Engineer: The target is a transposon-transfer assisting family protein from an unclassified Blautia: MKLTVEEMILMKSFDHSKRSTAVASIAAEVTSMTDPELKKMCMDLKEKIAAMPDSEFTAIDFTVYDEDLVNAG

The starting design is an 81-residue minibinder: SYIVRIALRLIRVTRSMPRLAGKLLQAIYDFLKVMVESGKFTKEELKEVIESTKKNIDKFPDELKGIVERFIRKLEELAAQ

Structure prediction before any mutation:
């Protein structure tokens, strides 16, 4: 399961030390969000992270971005 | 450009996550720095992000304006390299 560039950048604003902490951090912040666009972005991200194995999450390098996504045009 | 659209969308949503705005702005800066240094994002495009952010600063909550101003200054330094 692959994160988009926006999801990668957004995930870096949360505690992403491990998958369970990442899911919990997003869930905690979402409850107070009033902006529907941000809330949907965060809920979609949380669902992706929750659906992947811990080993897949640990393998993500949040400093590397998919060239296909950044060159879309 | 696509990178300009990503950056501006993410900068806009920081208005709605004040607890984490500093961390998100830092993540956006790190992303844009990598894109400029790799040649995937031009300094002209970076200046577009800077000017749009300056134009919209009054839309940020007052408690975030200082953080956004520091972010703008960091982008200006990057553009000046």

Where do they meet?

Analyst: Every structure and change in binding here is computed by a prediction model, not measured. The binder's first two helices cover a hydrophobic surface that includes target Val5, Ile9, Leu10, Phe14, Leu38 and Tyr65. Binder Ile6, Leu10, Val13, Met17, Leu20, Leu24 and Phe31 supply much of the packing. The surroundings are acidic: binder Arg9 pairs with target Glu6 and Glu37, Arg12 with target Glu37, Arg19 with target Glu29, and Lys40 with target Glu67.

Engineer: With that binder as the current lead, what comes of valine in place of Ser16, isoleucine in place of Met17, tryptophan in place of Phe31 and histidine in place of Lys40?

Analyst: Predicted affinity is about the same, so the lead stays. On the second helix, tryptophan keeps phenylalanine's partners, target Val5, Ile9 and Tyr65. Val16 trades a hydrogen bond to target Asp35 for hydrophobic packing, Ile17 shifts to target Glu29, and His40 loses the salt bridge.

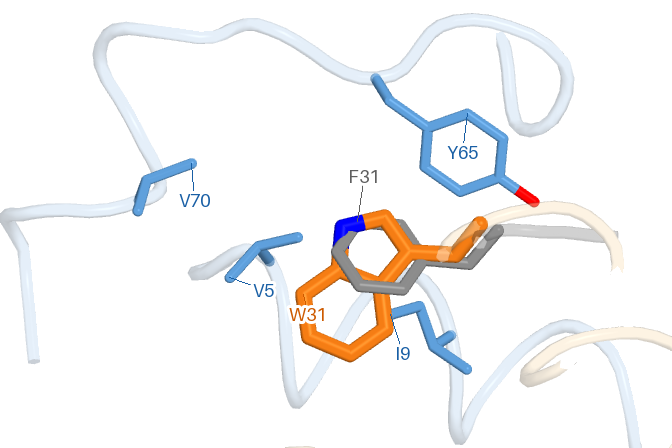
Tryptophan in place of Phe31 near target Val5, Ile9 and Tyr65, with the old side chain gray, the new one orange and target residues blue. Here and below, any dashes link polar atoms that lie close in one sampled model; the description keeps to bonds found in a majority of the models.

Engineer: What about lysine in place of Gln26 and valine in place of Lys40?

Analyst: Little change in binding is expected. Neither side chain at position 26 holds a target contact. Val40, in a loop, still touches target Val70 but cannot pair with Glu67, which suggests that salt bridge is dispensable.

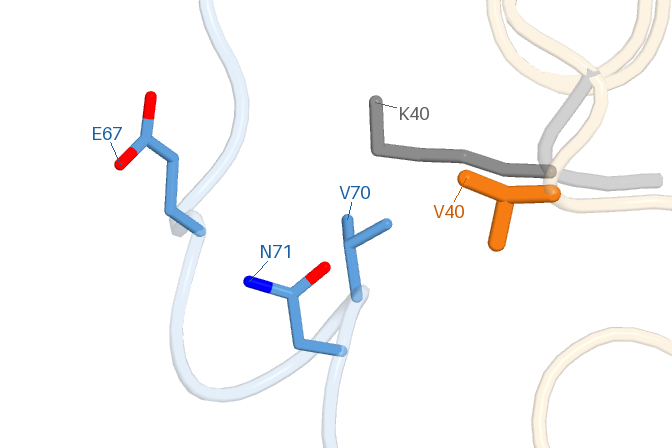
Valine in place of Lys40, with target Glu67, Val70 and Asn71.

Engineer: And tyrosine in place of Ile6, tryptophan in place of Leu20, methionine in place of Ile28 and alanine in place of Phe31?

Analyst: This mutant is predicted to bind far worse. It cannot be placed reliably on the target, so its contacts are unknown. Crowding at positions 6 and 20, or losing the ring at 31, could be responsible.

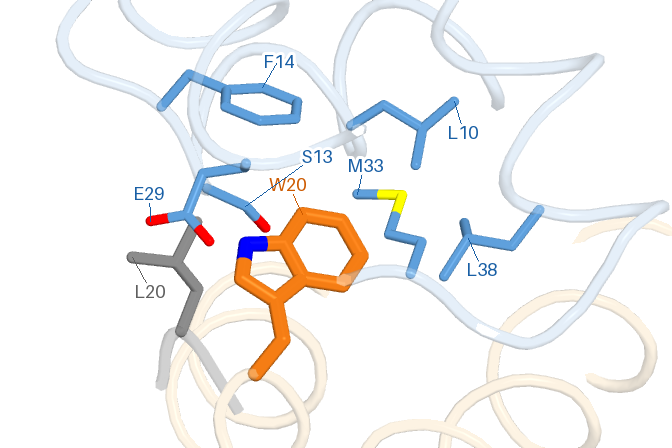
Tryptophan in place of Leu20, with target Ser13, Phe14 and Glu29.

Engineer: Take methionine in place of Val13, asparagine in place of Arg19, tyrosine in place of Leu20 and leucine in place of Phe31.

Analyst: Predicted affinity is much lower. Met13 reaches target Met41 and Tyr20 hydrogen-bonds to target Ser13, but the salt bridges from binder positions 12 and 19 disappear, and Leu31 misses target Val5. Those losses may outweigh the added contacts.

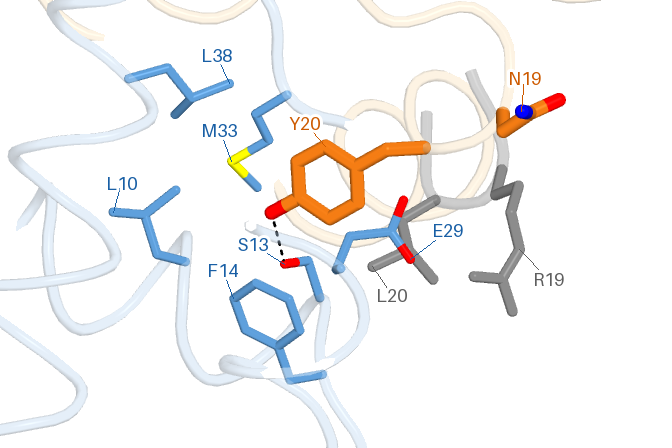
Tyrosine in place of Leu20 and asparagine in place of Arg19, with target Ser13, Phe14 and Glu29.

Engineer: How about alanine in place of Arg12, leucine in place of Met17, lysine in place of Arg19 and histidine in place of Leu20?

Analyst: Together they are expected to hurt. Lys19 preserves the pairing with target Glu29, and Leu17 rests against target Phe14 and Leu38. However, Ala12 gives up a salt bridge, and His20 brings a polar ring against target Phe14, a possible cost despite its new hydrogen bonds.

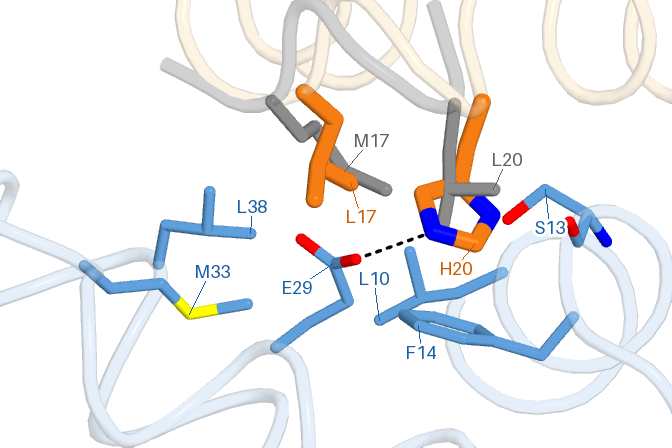
Leucine in place of Met17 and histidine in place of Leu20, with target Phe14, Glu29 and Leu38.

Engineer: What of arginine in place of Tyr2, glutamine in place of Leu10, isoleucine in place of Leu20 and leucine in place of Phe31?

Analyst: That set is predicted to weaken binding. Arg2 leaves target Val70 for Gly73, Ile20 loses target Glu29, and Leu31 again misses target Val5. Gln10 adds a hydrogen bond to target Glu6, apparently too little compensation.

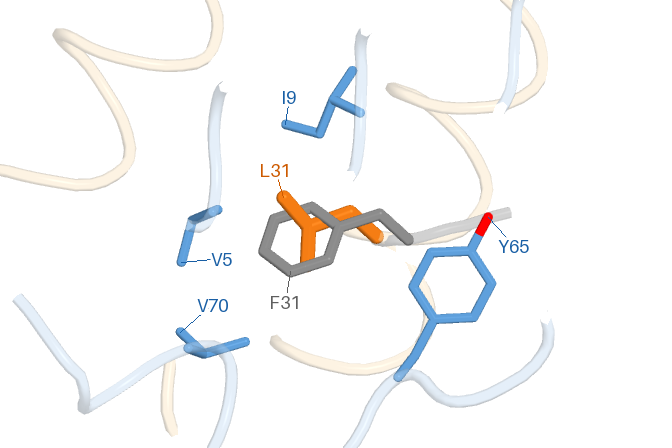
Leucine in place of Phe31, with target Val5, Ile9 and Tyr65.

Engineer: And tryptophan in place of Val13 with threonine in place of Leu24?

Analyst: Predicted binding stays roughly level. From the first helix, Trp13 spreads beyond target Glu37 and Leu38 to Glu6, Leu10, Asp35 and Met41. On the second, Thr24 hydrogen-bonds to target Ser13 but leaves target Ile9 and Leu10. A gain and a loss may be cancelling.

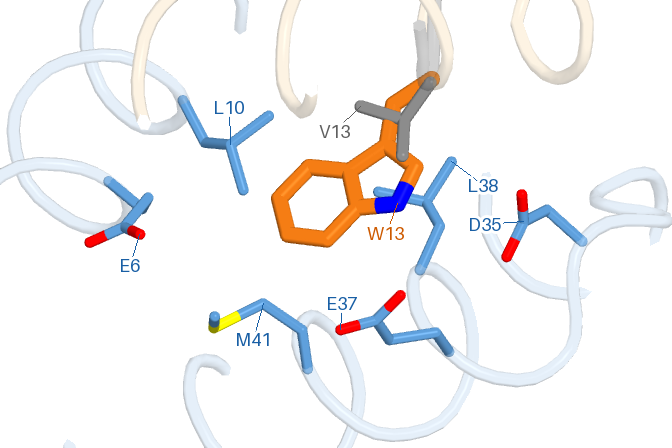
Tryptophan in place of Val13, with target Leu10, Glu37, Leu38 and Met41.

Engineer: What about lysine in place of Leu8 and phenylalanine in place of Val13?

Analyst: Predicted affinity is higher, and this mutant becomes the current lead. Phe13 keeps valine's contacts and adds target Asp35 and Met41, while binder Arg12 gains a salt bridge to that aspartate. Lys8 has no lasting target contact, so the likelier cause is the ring covering surface that valine cannot reach, though the replacements are not tested separately.

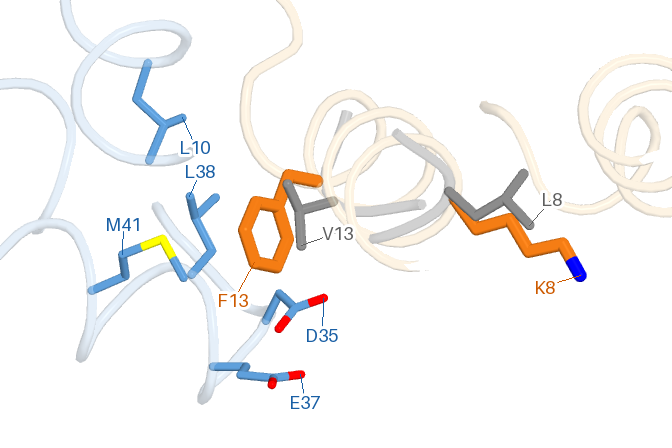
Phenylalanine in place of Val13 and lysine in place of Leu8, with target Asp35, Glu37, Leu38 and Met41.

Engineer: Carrying both forward, what follows from alanine in place of Ile3 and glutamate in place of Arg12?

Analyst: The pair is predicted to weaken binding. Ala3 no longer reaches target Val70, and Glu12 forfeits the salt bridges to target Asp35 and Glu37, which probably repel its negative charge.

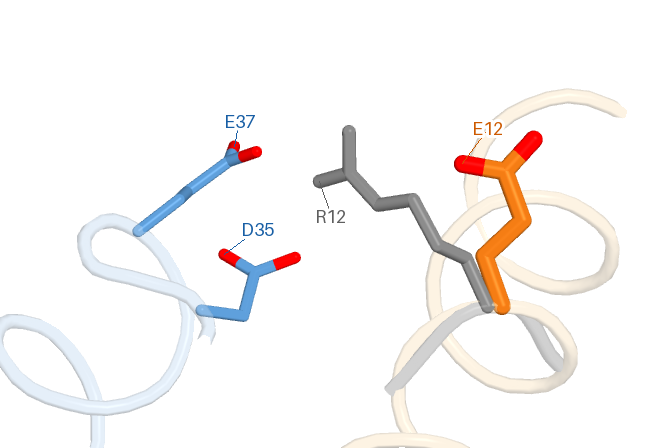
Glutamate in place of Arg12, with target Asp35 and Glu37.

Engineer: And alanine in place of Phe13 with aspartate in place of Phe31?

Analyst: This is expected to hurt badly. Ala13 retains only target Leu38, and Asp31 merely grazes target Ile9 and Tyr65. Both hydrophobic patches lose a ring, and a carboxylate is probably a poor cover for nonpolar surface.

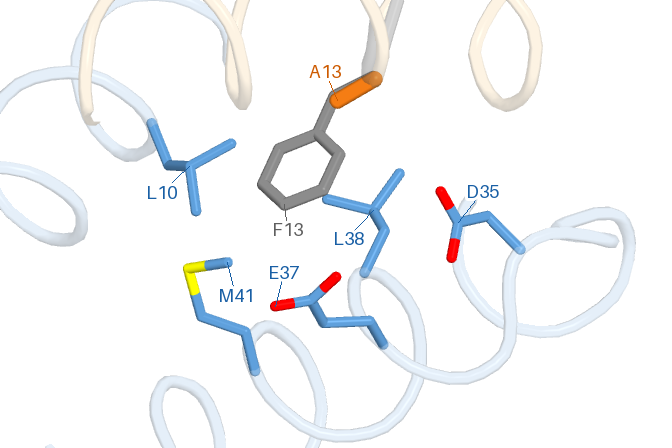
Alanine in place of Phe13, with target Glu37, Leu38 and Met41.

Engineer: Consider arginine in place of Lys23, methionine in place of Leu24, alanine in place of Ile28 and isoleucine in place of Phe31.

Analyst: Predicted affinity is far lower. Arg23 adds hydrogen bonds to the target backbone, but Met24 loses target Ile9 and Ser13, Ala28 loses a glancing contact, and Ile31 exchanges target Val5 for Leu69. The second helix plausibly fits less snugly.

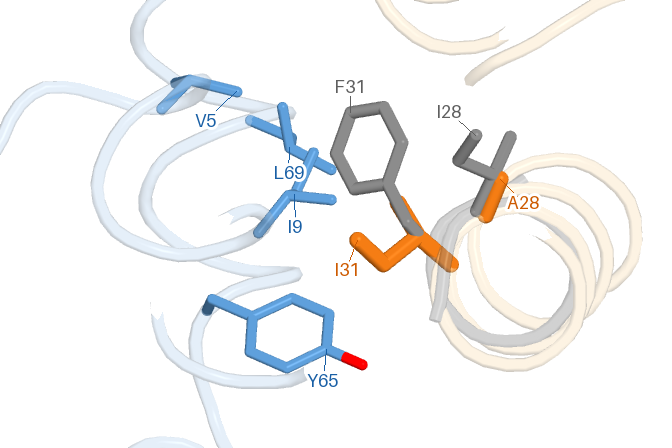
Isoleucine in place of Phe31 and alanine in place of Ile28, with target Ile9, Tyr65 and Leu69.

Engineer: What of alanine in place of Ile6, arginine in place of Phe13, phenylalanine in place of Pro18 and histidine in place of Lys23?

Analyst: The mutant is predicted to bind much worse. Arg13 pairs with target Asp35 and Glu37, but binder Arg9 and Arg12 each lose a pairing there, as if the arginines compete. Ala6 also loses target Val5. His23 keeps target Ser13, and position 18 stays off the interface.

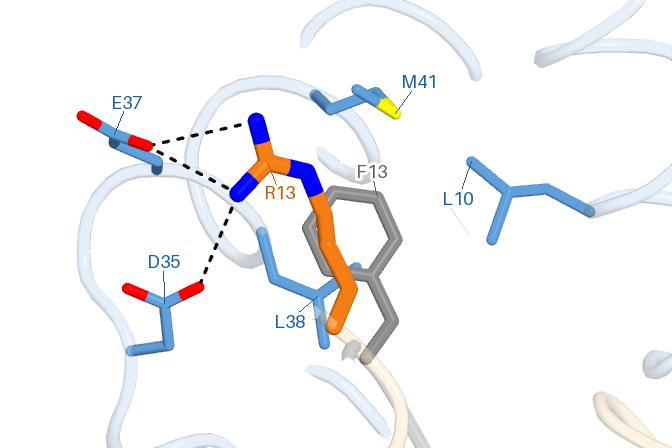
Arginine in place of Phe13, with target Asp35, Glu37 and Leu38.

Engineer: How does tryptophan in place of Leu24 fare with methionine in place of Lys40?

Analyst: They are predicted to weaken binding sharply. Trp24 keeps target Ile9 and Leu10 but loses Ser13, and binder Ile6, Leu10 and Met17 shed contacts. Met40 lies against target Val70. Since position 40 tolerates other replacements, excess bulk at 24 is the stronger suspect.

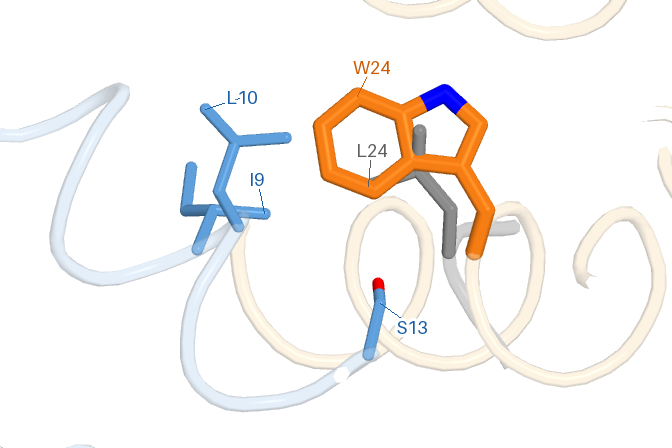
Tryptophan in place of Leu24, with target Ile9, Leu10 and Ser13.

Engineer: Take histidine in place of Arg5, proline in place of Ile6, aspartate in place of Arg9 and phenylalanine in place of Leu24.

Analyst: Much lower affinity is predicted. Positions 5, 6 and 9 all disengage, and Phe24 holds only target Ile9. Proline tends to disrupt helices, and Asp9 puts a negative charge where arginine pairs with target glutamates, so several causes are plausible.

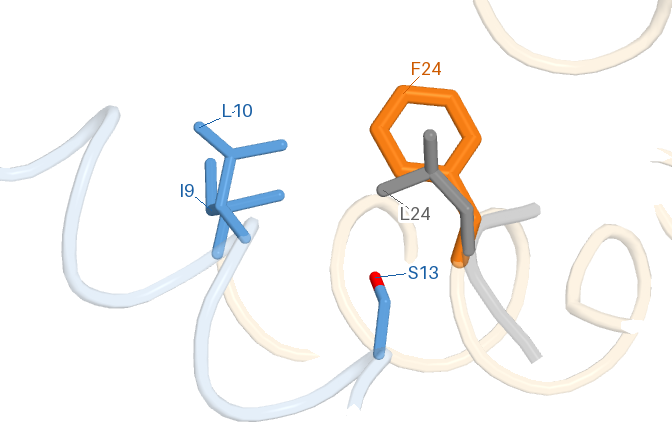
Phenylalanine in place of Leu24, with target Ile9, Leu10 and Ser13.

Engineer: And isoleucine in place of Lys23 with lysine in place of Leu24?

Analyst: That is expected to hurt greatly. Both still touch target Ser13, but Lys24 abandons target Ile9 and Leu10. A charged side chain probably suits that hydrophobic spot poorly.

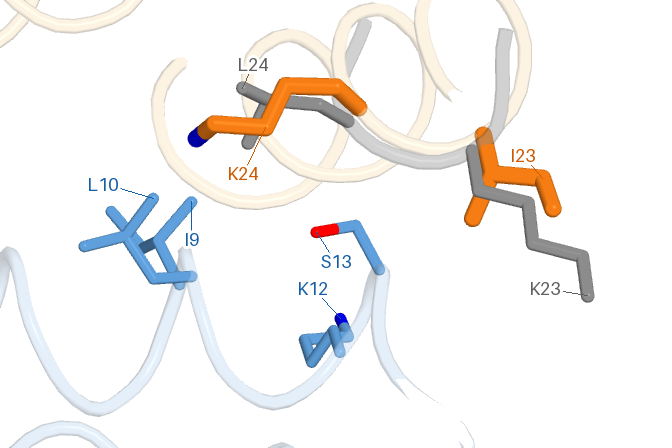
Lysine in place of Leu24 and isoleucine in place of Lys23, with target Ile9, Leu10 and Ser13.

Engineer: What about tyrosine in place of Arg9 and aspartate in place of Phe13?

Analyst: Binding is predicted to be far worse. Tyr9 hydrogen-bonds to target Glu6 but cannot replace arginine's salt bridges. Asp13 keeps only target Leu38 and is likely repelled by the acids nearby.

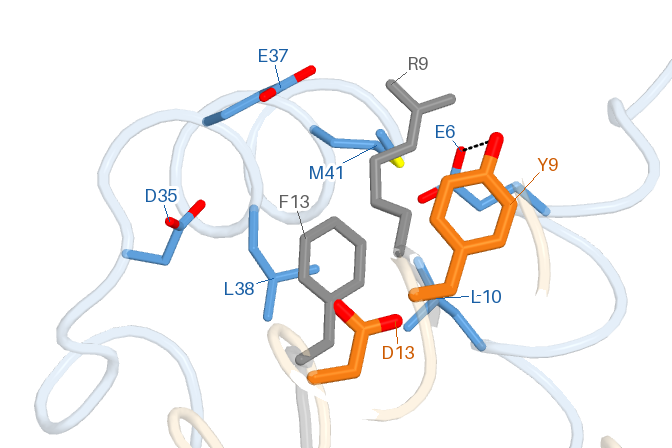
Aspartate in place of Phe13 and tyrosine in place of Arg9, with target Glu6, Glu37 and Leu38.

Engineer: And histidine in place of Arg12 with leucine in place of Phe13?

Analyst: Predicted affinity is lower. Leu13 preserves packing against target Leu38 and Met41, but neither new residue engages target Asp35 or Glu37. Histidine is shorter than arginine and mostly neutral, which may explain the lost salt bridges.

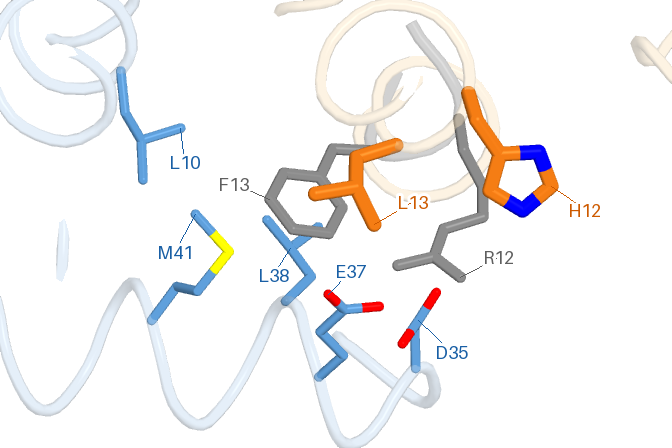
Leucine in place of Phe13 and histidine in place of Arg12, with target Asp35, Glu37, Leu38 and Met41.

Engineer: Consider tryptophan in place of Tyr2, threonine in place of Val34, leucine in place of Phe41 and methionine in place of Lys74.

Analyst: These are predicted to strengthen binding, and all four enter the current lead. At the start of the first helix, Trp2 keeps target Val70 and trades Ala72 and Gly73 for Val5 and Glu67. Binder Arg5 gains a hydrogen bond to the backbone of target Asn71. Thr34 just brushes target Tyr65, while Leu41 and Met74 have no stable target partner. The larger ring is a plausible cause, but the others could act through the binder's fold.

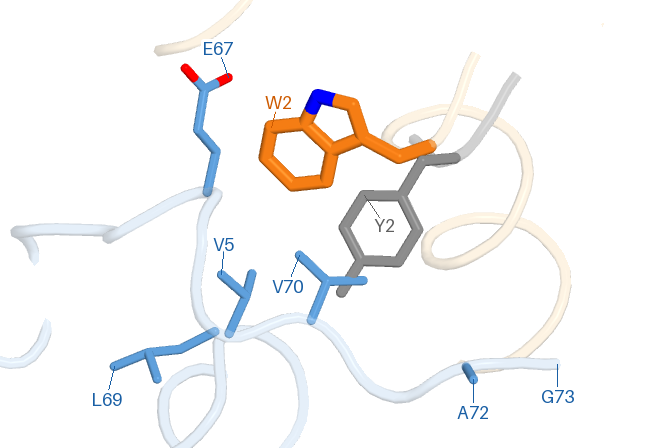
Tryptophan in place of Tyr2, with target Val5, Glu67 and Val70.

Engineer: From there, what of leucine in place of Arg9 and tyrosine in place of Phe31?

Analyst: Predicted affinity is much lower. Leu9 touches target Glu6 and Leu10 but forms no salt bridges, and binder Trp2 loses its packing. Tyr31 keeps phenylalanine's partners, so the missing charge seems the likelier cause, though the added hydroxyl may also cost something.

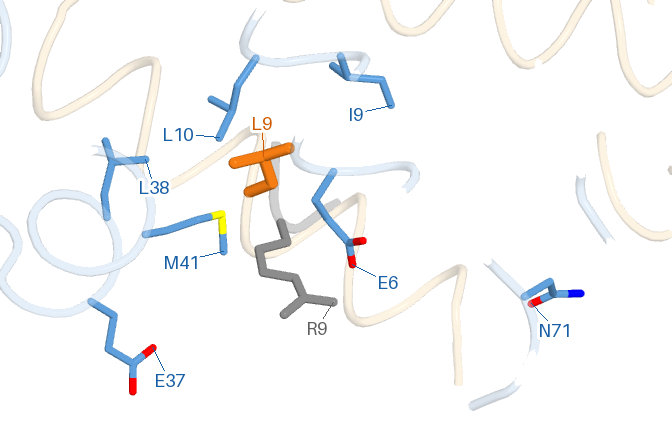
Leucine in place of Arg9, with target Glu6, Leu10 and Glu37.

Engineer: Which design is best overall?

Analyst: The one carrying Trp2, Lys8, Phe13, Thr34, Leu41 and Met74, predicted to bind far better than the start, with a confidently modelled interface: SWIVRIAKRLIRFTRSMPRLAGKLLQAIYDFLKTMVESGKLTKEELKEVIESTKKNIDKFPDELKGIVERFIRMLEELAAQ

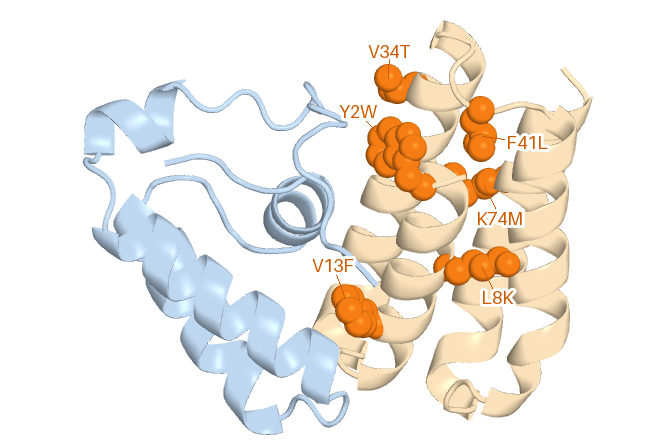
The final complex, with the target pale blue, the binder pale orange and side chains that differ from the start as orange spheres.

Engineer: So what does this target want from a binder?

Analyst: The predictions favor well-fitted hydrophobic packing bordered by positive charge, though each position's preference is inferred from combined replacements. They favor phenylalanine at binder position 13 over target Leu38 and Met41, and phenylalanine at 31 over target Val5, Ile9 and Tyr65, where tryptophan also seems tolerated. Tryptophan appears to suit position 2. Between these rings, binder Ile6, Leu10, Met17, Leu20 and Leu24 provide medium-sized nonpolar side chains. Arginines at 9, 12 and 19 meet the target's acids, while the charge at 40 looks optional.

The predictions disfavor removing or reversing the charge at 9 or 12, small or charged residues at 13, nonaromatic residues at 31, rings at 20 or 24, lysine at 24, and proline within the first helix. Extra hydrogen bonds generally do not rescue predicted binding when they come with lost packing or salt bridges.